# Designing an antibody against a LuxR family regulator

An arginine projects from a helix of the target, one turn from a second arginine, and faces both chains of an antibody Fv. The target is a LuxR family transcriptional regulator from an Enterorhabdus species, possibly a single domain of the protein. All structures and effects here are computed rather than measured, with each outcome resting on how a predicted interface scores.

Target sequence: MLGEIGSQAEAGASTAGSADQLRLQCEAIANTYLLSKREAEVMFFLARGFKSSYVQEKLYVSEGTAKTHIRHIYRKLDVHSQQQLMRLVGTVEL

Starting antibody: VH: QVHLQQSGAELMKPGASVKISCKATGYSITDFAMEWVKQRPGHGLEWLGEIYIAEGIIHYNEKFKGKATFTTDTSSNTAYMQLSSLTSEDSAVYYCSRLTQALKESYWGQGTSVTVSS VL: DIVMTQATPSIPVTPGESVSISCRSNKSLVESDGDANLYWFLQRPGQSPRLLIFRLSRRGSGVPDRFSGSGSGTAFTLRISRVEAADVGIYFCLQDQQLPDTFGAGTKLELK

Computed backbone of the complex, before any changes:
Amino acid sequence: MLGEIGSQAEAGASTAGSADQLRLQCEAIANTYLLSKREAEVMFFLARGFKSSYVQEKLYVSEGTAKTHIRHIYRKLDVHSQQQLMRLVGTVEL
Amino acid sequence: QVHLQQSGAELMKPGASVKISCKATGYSITDFAMEWVKQRPGHGLEWLGEIYIAEGIIHYNEKFKGKATFTTDTSSNTAYMQLSSLTSEDSAVYYCSRLTQALKESYWGQGTSVTVSS
Amino acid sequence: DIVMTQATPSIPVTPGESVSISCRSNKSLVESDGDANLYWFLQRPGQSPRLLIFRLSRRGSGVPDRFSGSGSGTAFTLRISRVEAADVGIYFCLQDQQLPDTFGAGTKLELK
């Protein structure tokens, strides 16, 4: 899934990996929209295309907890799908 | 301008089902979540759940799972809520709503009164 | 479920007064280091609810600055300075910290 985040490639291939750029873009968004530390962590998984089940596995959280974090991210960013989230992250210029 | 127009009042018999519509204008319902809220006099407001229409993800309040069912028709830009096996406890005003924090806005339908009587 | 308590069902007020409306939760509405996940809505007579405050203290669009929200992780206050006749109605707090979202029972603001 990480390689499927493709709409941002135009801005400049740097020697840094696309995951490094994506991490900085997510950090900028988390600061702008005042996400909690946990929300920012979950958002970075979502921005890489991972789904709730992977978030549950990697962060050792229940389905209910993952669901709650995703709802908070969506409401705070005013995105209502993972596709919208990935588009928003992709618009960040560093 | 965003507007949510709900269907009209319903007089229902116990045991029946009713389907309430919420037609959106001014935006595509696939772009936002839609929420449903129940209001009974003396019982305040109860959140029934929400639907993320683009992803087809629904979060029901567990109290109303099996009672309320959320569906959509994207071609008519309309969200629906069906209430099944009606009892007097289901007599209430029901709202659809859309809340956006980044835009600092909420939009609510005008409410649909459901009255269940024998 | 998180229980939201608005202990005062009604507050009589005269236009021009300042008033505070309280709401408490039985669990923290702060995950770790953010604003409390707390809203305030006003429902005027015969109308649908309207957003006043989200994320503890942020005003909704078009909400005048005489409305302010404050609080801790479990105790919250909506302050209305210089109350106007148009402010009468029922005020609800709402939490979205944890599913399901839950409302307080409401506090009615009414003219003396």

HC and LC mark residues of the antibody's heavy and light chains, and residues without a prefix belong to the target. Numbering runs sequentially along each chain. Each variant is built from the incumbent, the best design so far, and compared with it.

## Variant 1

Q: What does HC E50->W do in CDR-H2?

A: It brings a large predicted loss. HC E50 lies against R71 and forms salt bridges with R71 and R75, whereas the variant has no reliable docking position. Tryptophan is bulky and uncharged, so lost charge pairing, crowding or both are probably responsible.

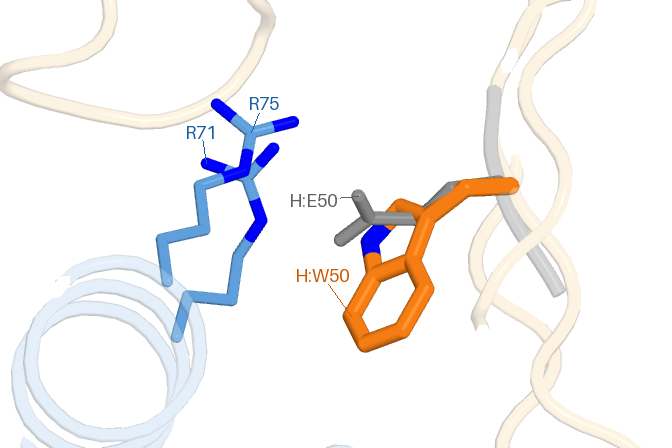
HC E50->W is overlaid on the earlier pose, with the old side chain gray, the new one orange and target R71 and R75 blue. These views use one predicted model apiece and draw its polar contacts as dashes; the discussion ignores those that don't recur across predictions.

## Variant 2

Q: How does HC T30->S + LC L99->D fare?

A: It scores far below the incumbent, and its placement is uncertain. HC T30 only grazes Q84, while LC L99 in CDR-L3 rests against K67 and R71. Their long aliphatic stems may suit leucine better than a short acid, although the two substitutions are not tested separately.

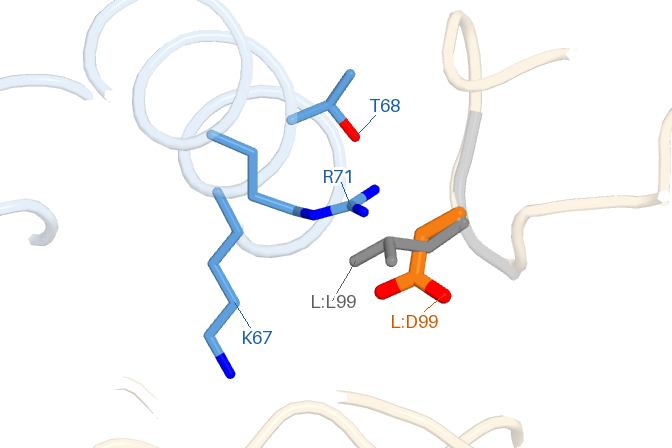
LC L99->D is shown with target K67, T68 and R71.

## Variant 3

Q: What follows from HC D31->N + HC E55->D?

A: Computed binding goes down. In the incumbent, the HC D31 backbone hydrogen-bonds to Q84, and HC E55 touches S81 and bonds to Y74 and the Q82 backbone. One substitution removes a charge and the other shortens an acid, but with no dependable model of the complex, the cause stays open.

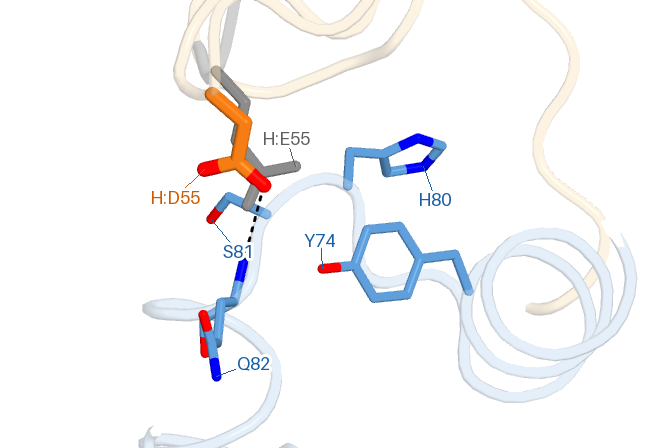
HC E55->D appears beside target Y74, H80, S81 and Q82.

## Variant 4

Q: Where does HC E55->K + HC A102->I rank?

A: It scores far below the incumbent and cannot be placed with confidence. Lysine reverses the charge beside Y74 and Q82, and isoleucine adds a branched side chain where HC A102 meets D78. Losing a hydrogen-bond acceptor at HC 55 is a plausible cost, but either substitution could matter.

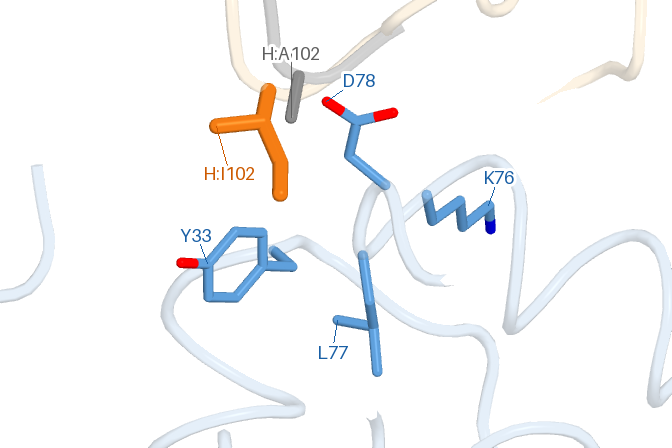
HC A102->I is drawn with target Y33, K76, L77 and D78.

## Variant 5

Q: What is the effect of LC E31->S + LC R55->G?

A: The predicted loss is large. LC E31 contacts H69, while LC R55 in CDR-L2 hydrogen-bonds to the backbones of Y33 and L34 and lies against K76 despite their like charges. No trustworthy pose emerges with the smaller residues, suggesting that any relief from repulsion is outweighed.

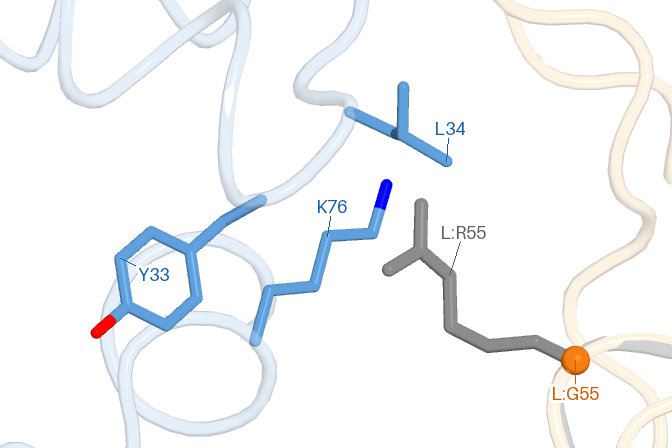
LC R55->G is overlaid on the earlier pose near target Y33, L34 and K76.

## Variant 6

Q: How does HC F32->Y + LC R55->T compare?

A: Computed binding falls steeply, leaving the docking unresolved. Tyrosine adds a hydroxyl to the ring that contacts H80, and threonine is probably too short to reach the target backbone as LC R55 does. Their shares of the loss are unknown.

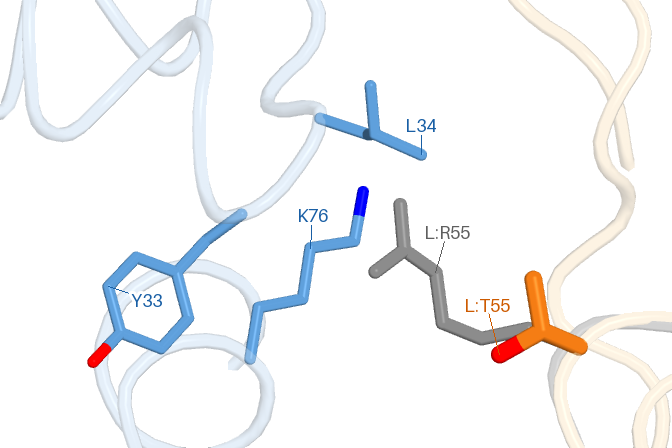
LC R55->T is laid onto the earlier pose beside target Y33, L34 and K76.

## Variant 7

Q: What happens with HC A102->R in CDR-H3?

A: It gives a predicted gain and becomes the incumbent. Alanine contacts only D78, whereas arginine also reaches Y33 and L77. That reach probably helps, and its charge may suit D78, though no salt bridge is modelled. The gain comes despite two lost hydrogen bonds, from LC D33 to the K37 backbone and from the LC Q97 backbone to H72.

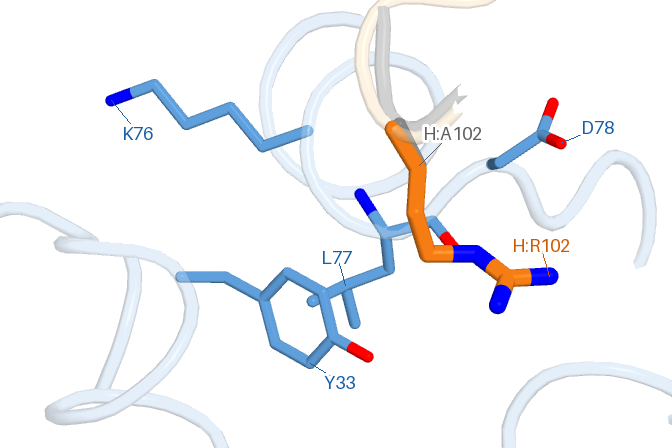
HC A102->R is shown among target Y33, K76, L77 and D78.

## Variant 8

Q: What does HC L103->E + LC R55->Y yield?

A: The result is a predicted loss. Tyrosine stays against K76 but lacks arginine's bonds to the Y33 and L34 backbones. HC 103 goes from brushing D78 to having no consistent contact. LC E31, LC D33 and LC Q97 recover contacts, but HC T100 leaves D78 and HC R102 leaves L77, so looser CDR-H3 packing may contribute.

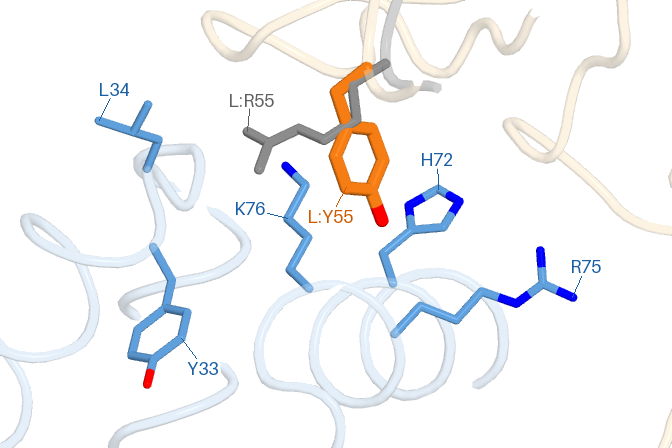
LC R55->Y appears with target Y33, L34, H72, R75 and K76.

## Variant 9

Q: How does HC L99->I + HC R102->G perform?

A: It scores below the incumbent. HC 99 loses its faint contact with R75. Glycine only skims R75 and D78, giving up arginine's packing against Y33, L77 and D78. That larger change is the likelier cause, in keeping with variant 7.

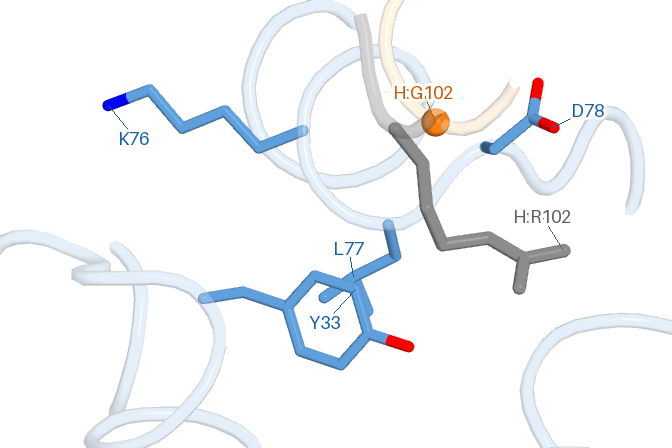
HC R102->G is drawn beside target Y33, K76, L77 and D78.

## Variant 10

Q: What comes of HC A33->F + HC H59->G?

A: Computed binding drops sharply, and no convincing complex is predicted. HC A33 sits at the edge of H80, where a phenyl ring may not fit, and glycine removes the side chain that HC H59 rests against K67. Either could account for the drop.

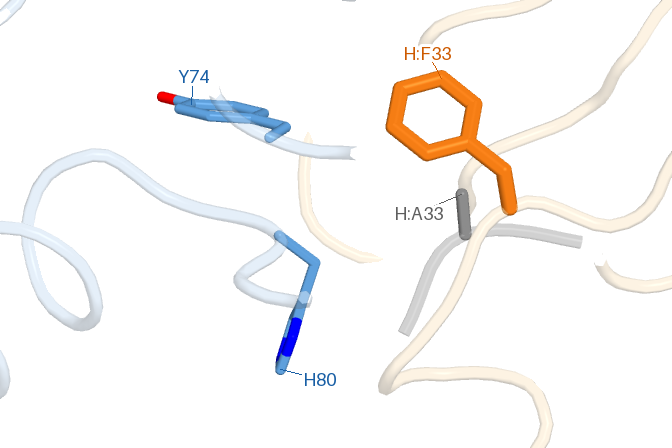
HC A33->F is shown near target Y74 and H80.

## Variant 11

Q: What does LC L99->I + LC D101->S do in CDR-L3?

A: It causes a large predicted loss, with no reliable pose. Serine cannot replace the salt bridges from LC D101 to R71 and R75, and isoleucine reshapes the side chain lying against K67 and R71. The missing charge is a reasonable suspect, though both variants that alter LC L99 fare badly.

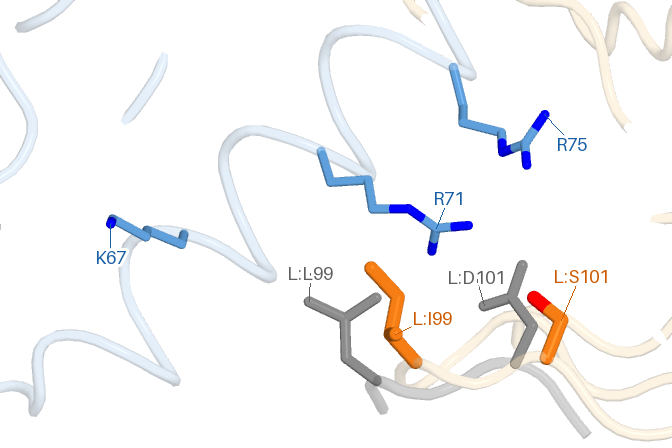
LC L99->I + LC D101->S appears with target K67, R71 and R75.

## Variant 12

Q: Where does HC R102->H + LC D96->G land?

A: It scores below the incumbent. Histidine keeps Y33 and D78 and adds a backbone hydrogen bond to D78, but misses L77. Glycine trades the LC D96 salt bridge with R75 and backbone bond to H72 for a backbone bond to R71. LC Q97 regains its bond to H72, apparently too little compensation.

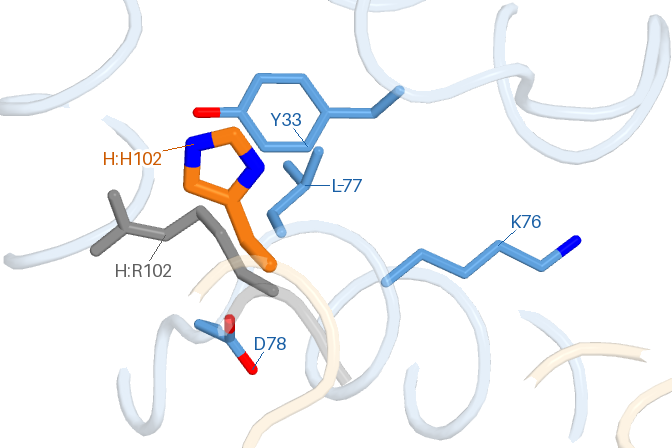
HC R102->H is drawn with target Y33, K76, L77 and D78.

## Variant 13

Q: What results from HC F32->Y + LC D96->S?

A: Computed binding goes down. Tyrosine contacts D78 as well as H80, serine hydrogen-bonds to R71 and R75, LC D35 pairs with K76, and LC Q97 bonds to H72. Against these additions, LC 96 loses its backbone bond to H72 and its salt bridge with R75. Together with variant 12, this hints that the position needs a negative charge.

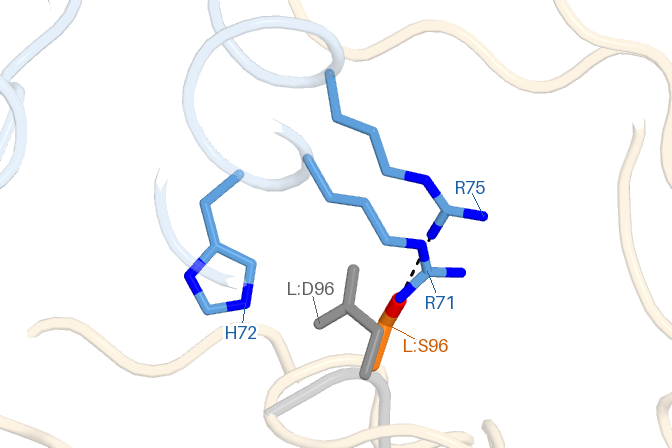
LC D96->S is shown beside target R71, H72 and R75.

## Variant 14

Q: How does HC E55->D + HC Q101->S fare?

A: It scores above the incumbent, and both substitutions are kept. Aspartate preserves glutamate's contacts with Y74, S81 and Q82, while serine exchanges packing against R75 for light contact with R75 and D78.

These local changes do not explain the gain. Elsewhere, LC E31 meets K76, LC S32 bonds to the S36 backbone and LC D33 meets L34, while HC T100 loses D78, HC R102 loses L77 and LC R55 loses its bond to Y33. The antibody may be settling differently. HC E55->D also occurs in the lower-scoring variant 3, so it cannot be called beneficial by itself.

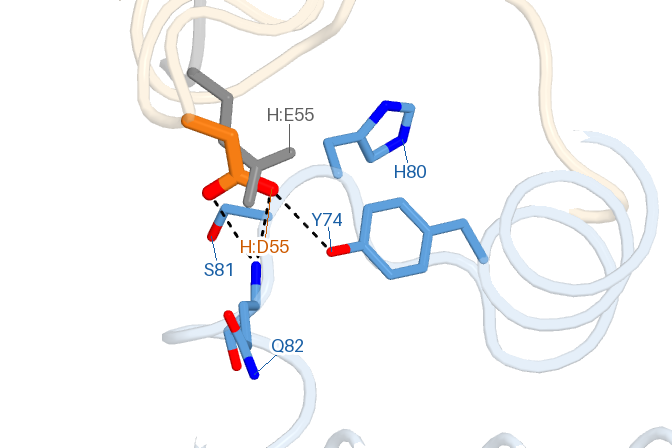
HC E55->D is drawn among target Y74, H80, S81 and Q82.

## Variant 15

Q: What is the effect of LC N37->W + LC D96->E?

A: Computed binding goes up, and the pair is carried forward. Asparagine in CDR-L1 scarcely reaches H72, but tryptophan lies against H72, R75 and K76. The longer acid at LC 96 keeps its backbone bond to H72 and now pairs with both R71 and R75. LC D33 gains a salt bridge with K76, while LC S32 leaves S36 and HC A33 loses a backbone bond to H80. Broader packing and added charge pairing may both help.

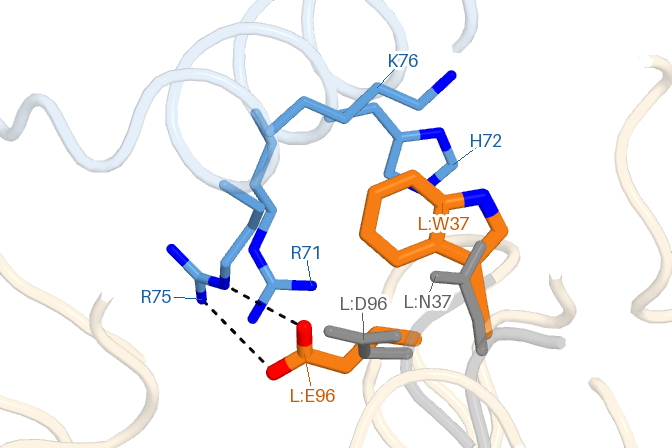
LC N37->W + LC D96->E appears with target R71, H72, R75 and K76.

## Variant 16

Q: What follows from HC L99->F + HC T100->S?

A: A predicted gain makes this the incumbent. Phenylalanine rests against R75, where leucine has no consistent contact, and serine hydrogen-bonds to D78, which threonine only brushes. HC E35 gains a salt bridge with R71 as HC E50 loses one with R75. Aromatic rings often sit favorably against arginine, but either substitution could supply the gain.

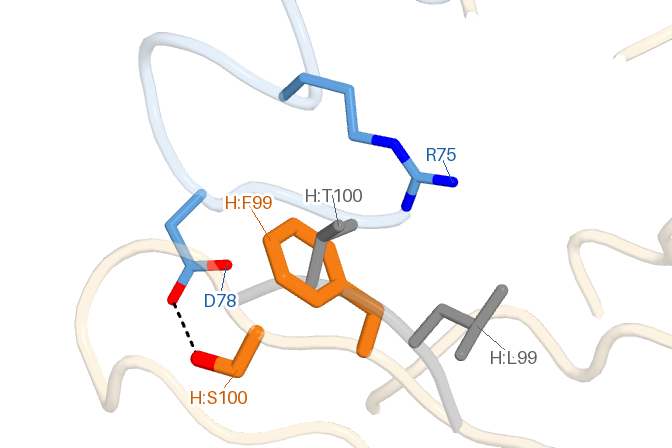
HC L99->F + HC T100->S is shown with target R75 and D78.

## The resulting design

Variant 16 is the overall best and scores far above the start, with a confidently predicted interface. It carries HC E55->D + HC L99->F + HC T100->S + HC Q101->S + HC A102->R + LC N37->W + LC D96->E.

Final antibody: VH: QVHLQQSGAELMKPGASVKISCKATGYSITDFAMEWVKQRPGHGLEWLGEIYIADGIIHYNEKFKGKATFTTDTSSNTAYMQLSSLTSEDSAVYYCSRFSSRLKESYWGQGTSVTVSS VL: DIVMTQATPSIPVTPGESVSISCRSNKSLVESDGDAWLYWFLQRPGQSPRLLIFRLSRRGSGVPDRFSGSGSGTAFTLRISRVEAADVGIYFCLQEQQLPDTFGAGTKLELK

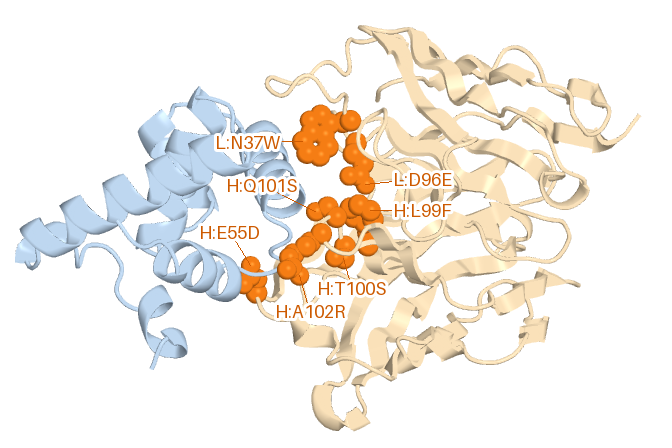
The final complex has the target in pale blue and the antibody in pale orange, with side chains that differ from the start as orange spheres.

## What this target wants

The predictions favor acids around R71 and R75. In the final model, HC E35 and LC E96 pair with both, while HC E50 and LC D101 pair with R71. Nonpolar and aromatic packing surrounds this cluster: LC L99 against R71, HC F99 against R75, LC W37 across H72, R75 and K76, HC F32 against H80, and HC Y52 against Y74 and H80.

Near D78, the favored design has small hydrogen-bonding residues at HC 100 and HC 101 and arginine at HC 102, the only substitution whose predicted gain is isolated. It also keeps an acid at HC 55 beside the Q82 backbone.

The predictions discourage removing the antibody's acids that face R71 and R75. On evidence from paired substitutions, they also disfavor replacing LC L99, lysine at HC 55, a large ring at HC 33, and glycine at HC 59 or HC 102. Every variant replacing LC R55 scores lower too, although that residue is not among the final model's main contacts.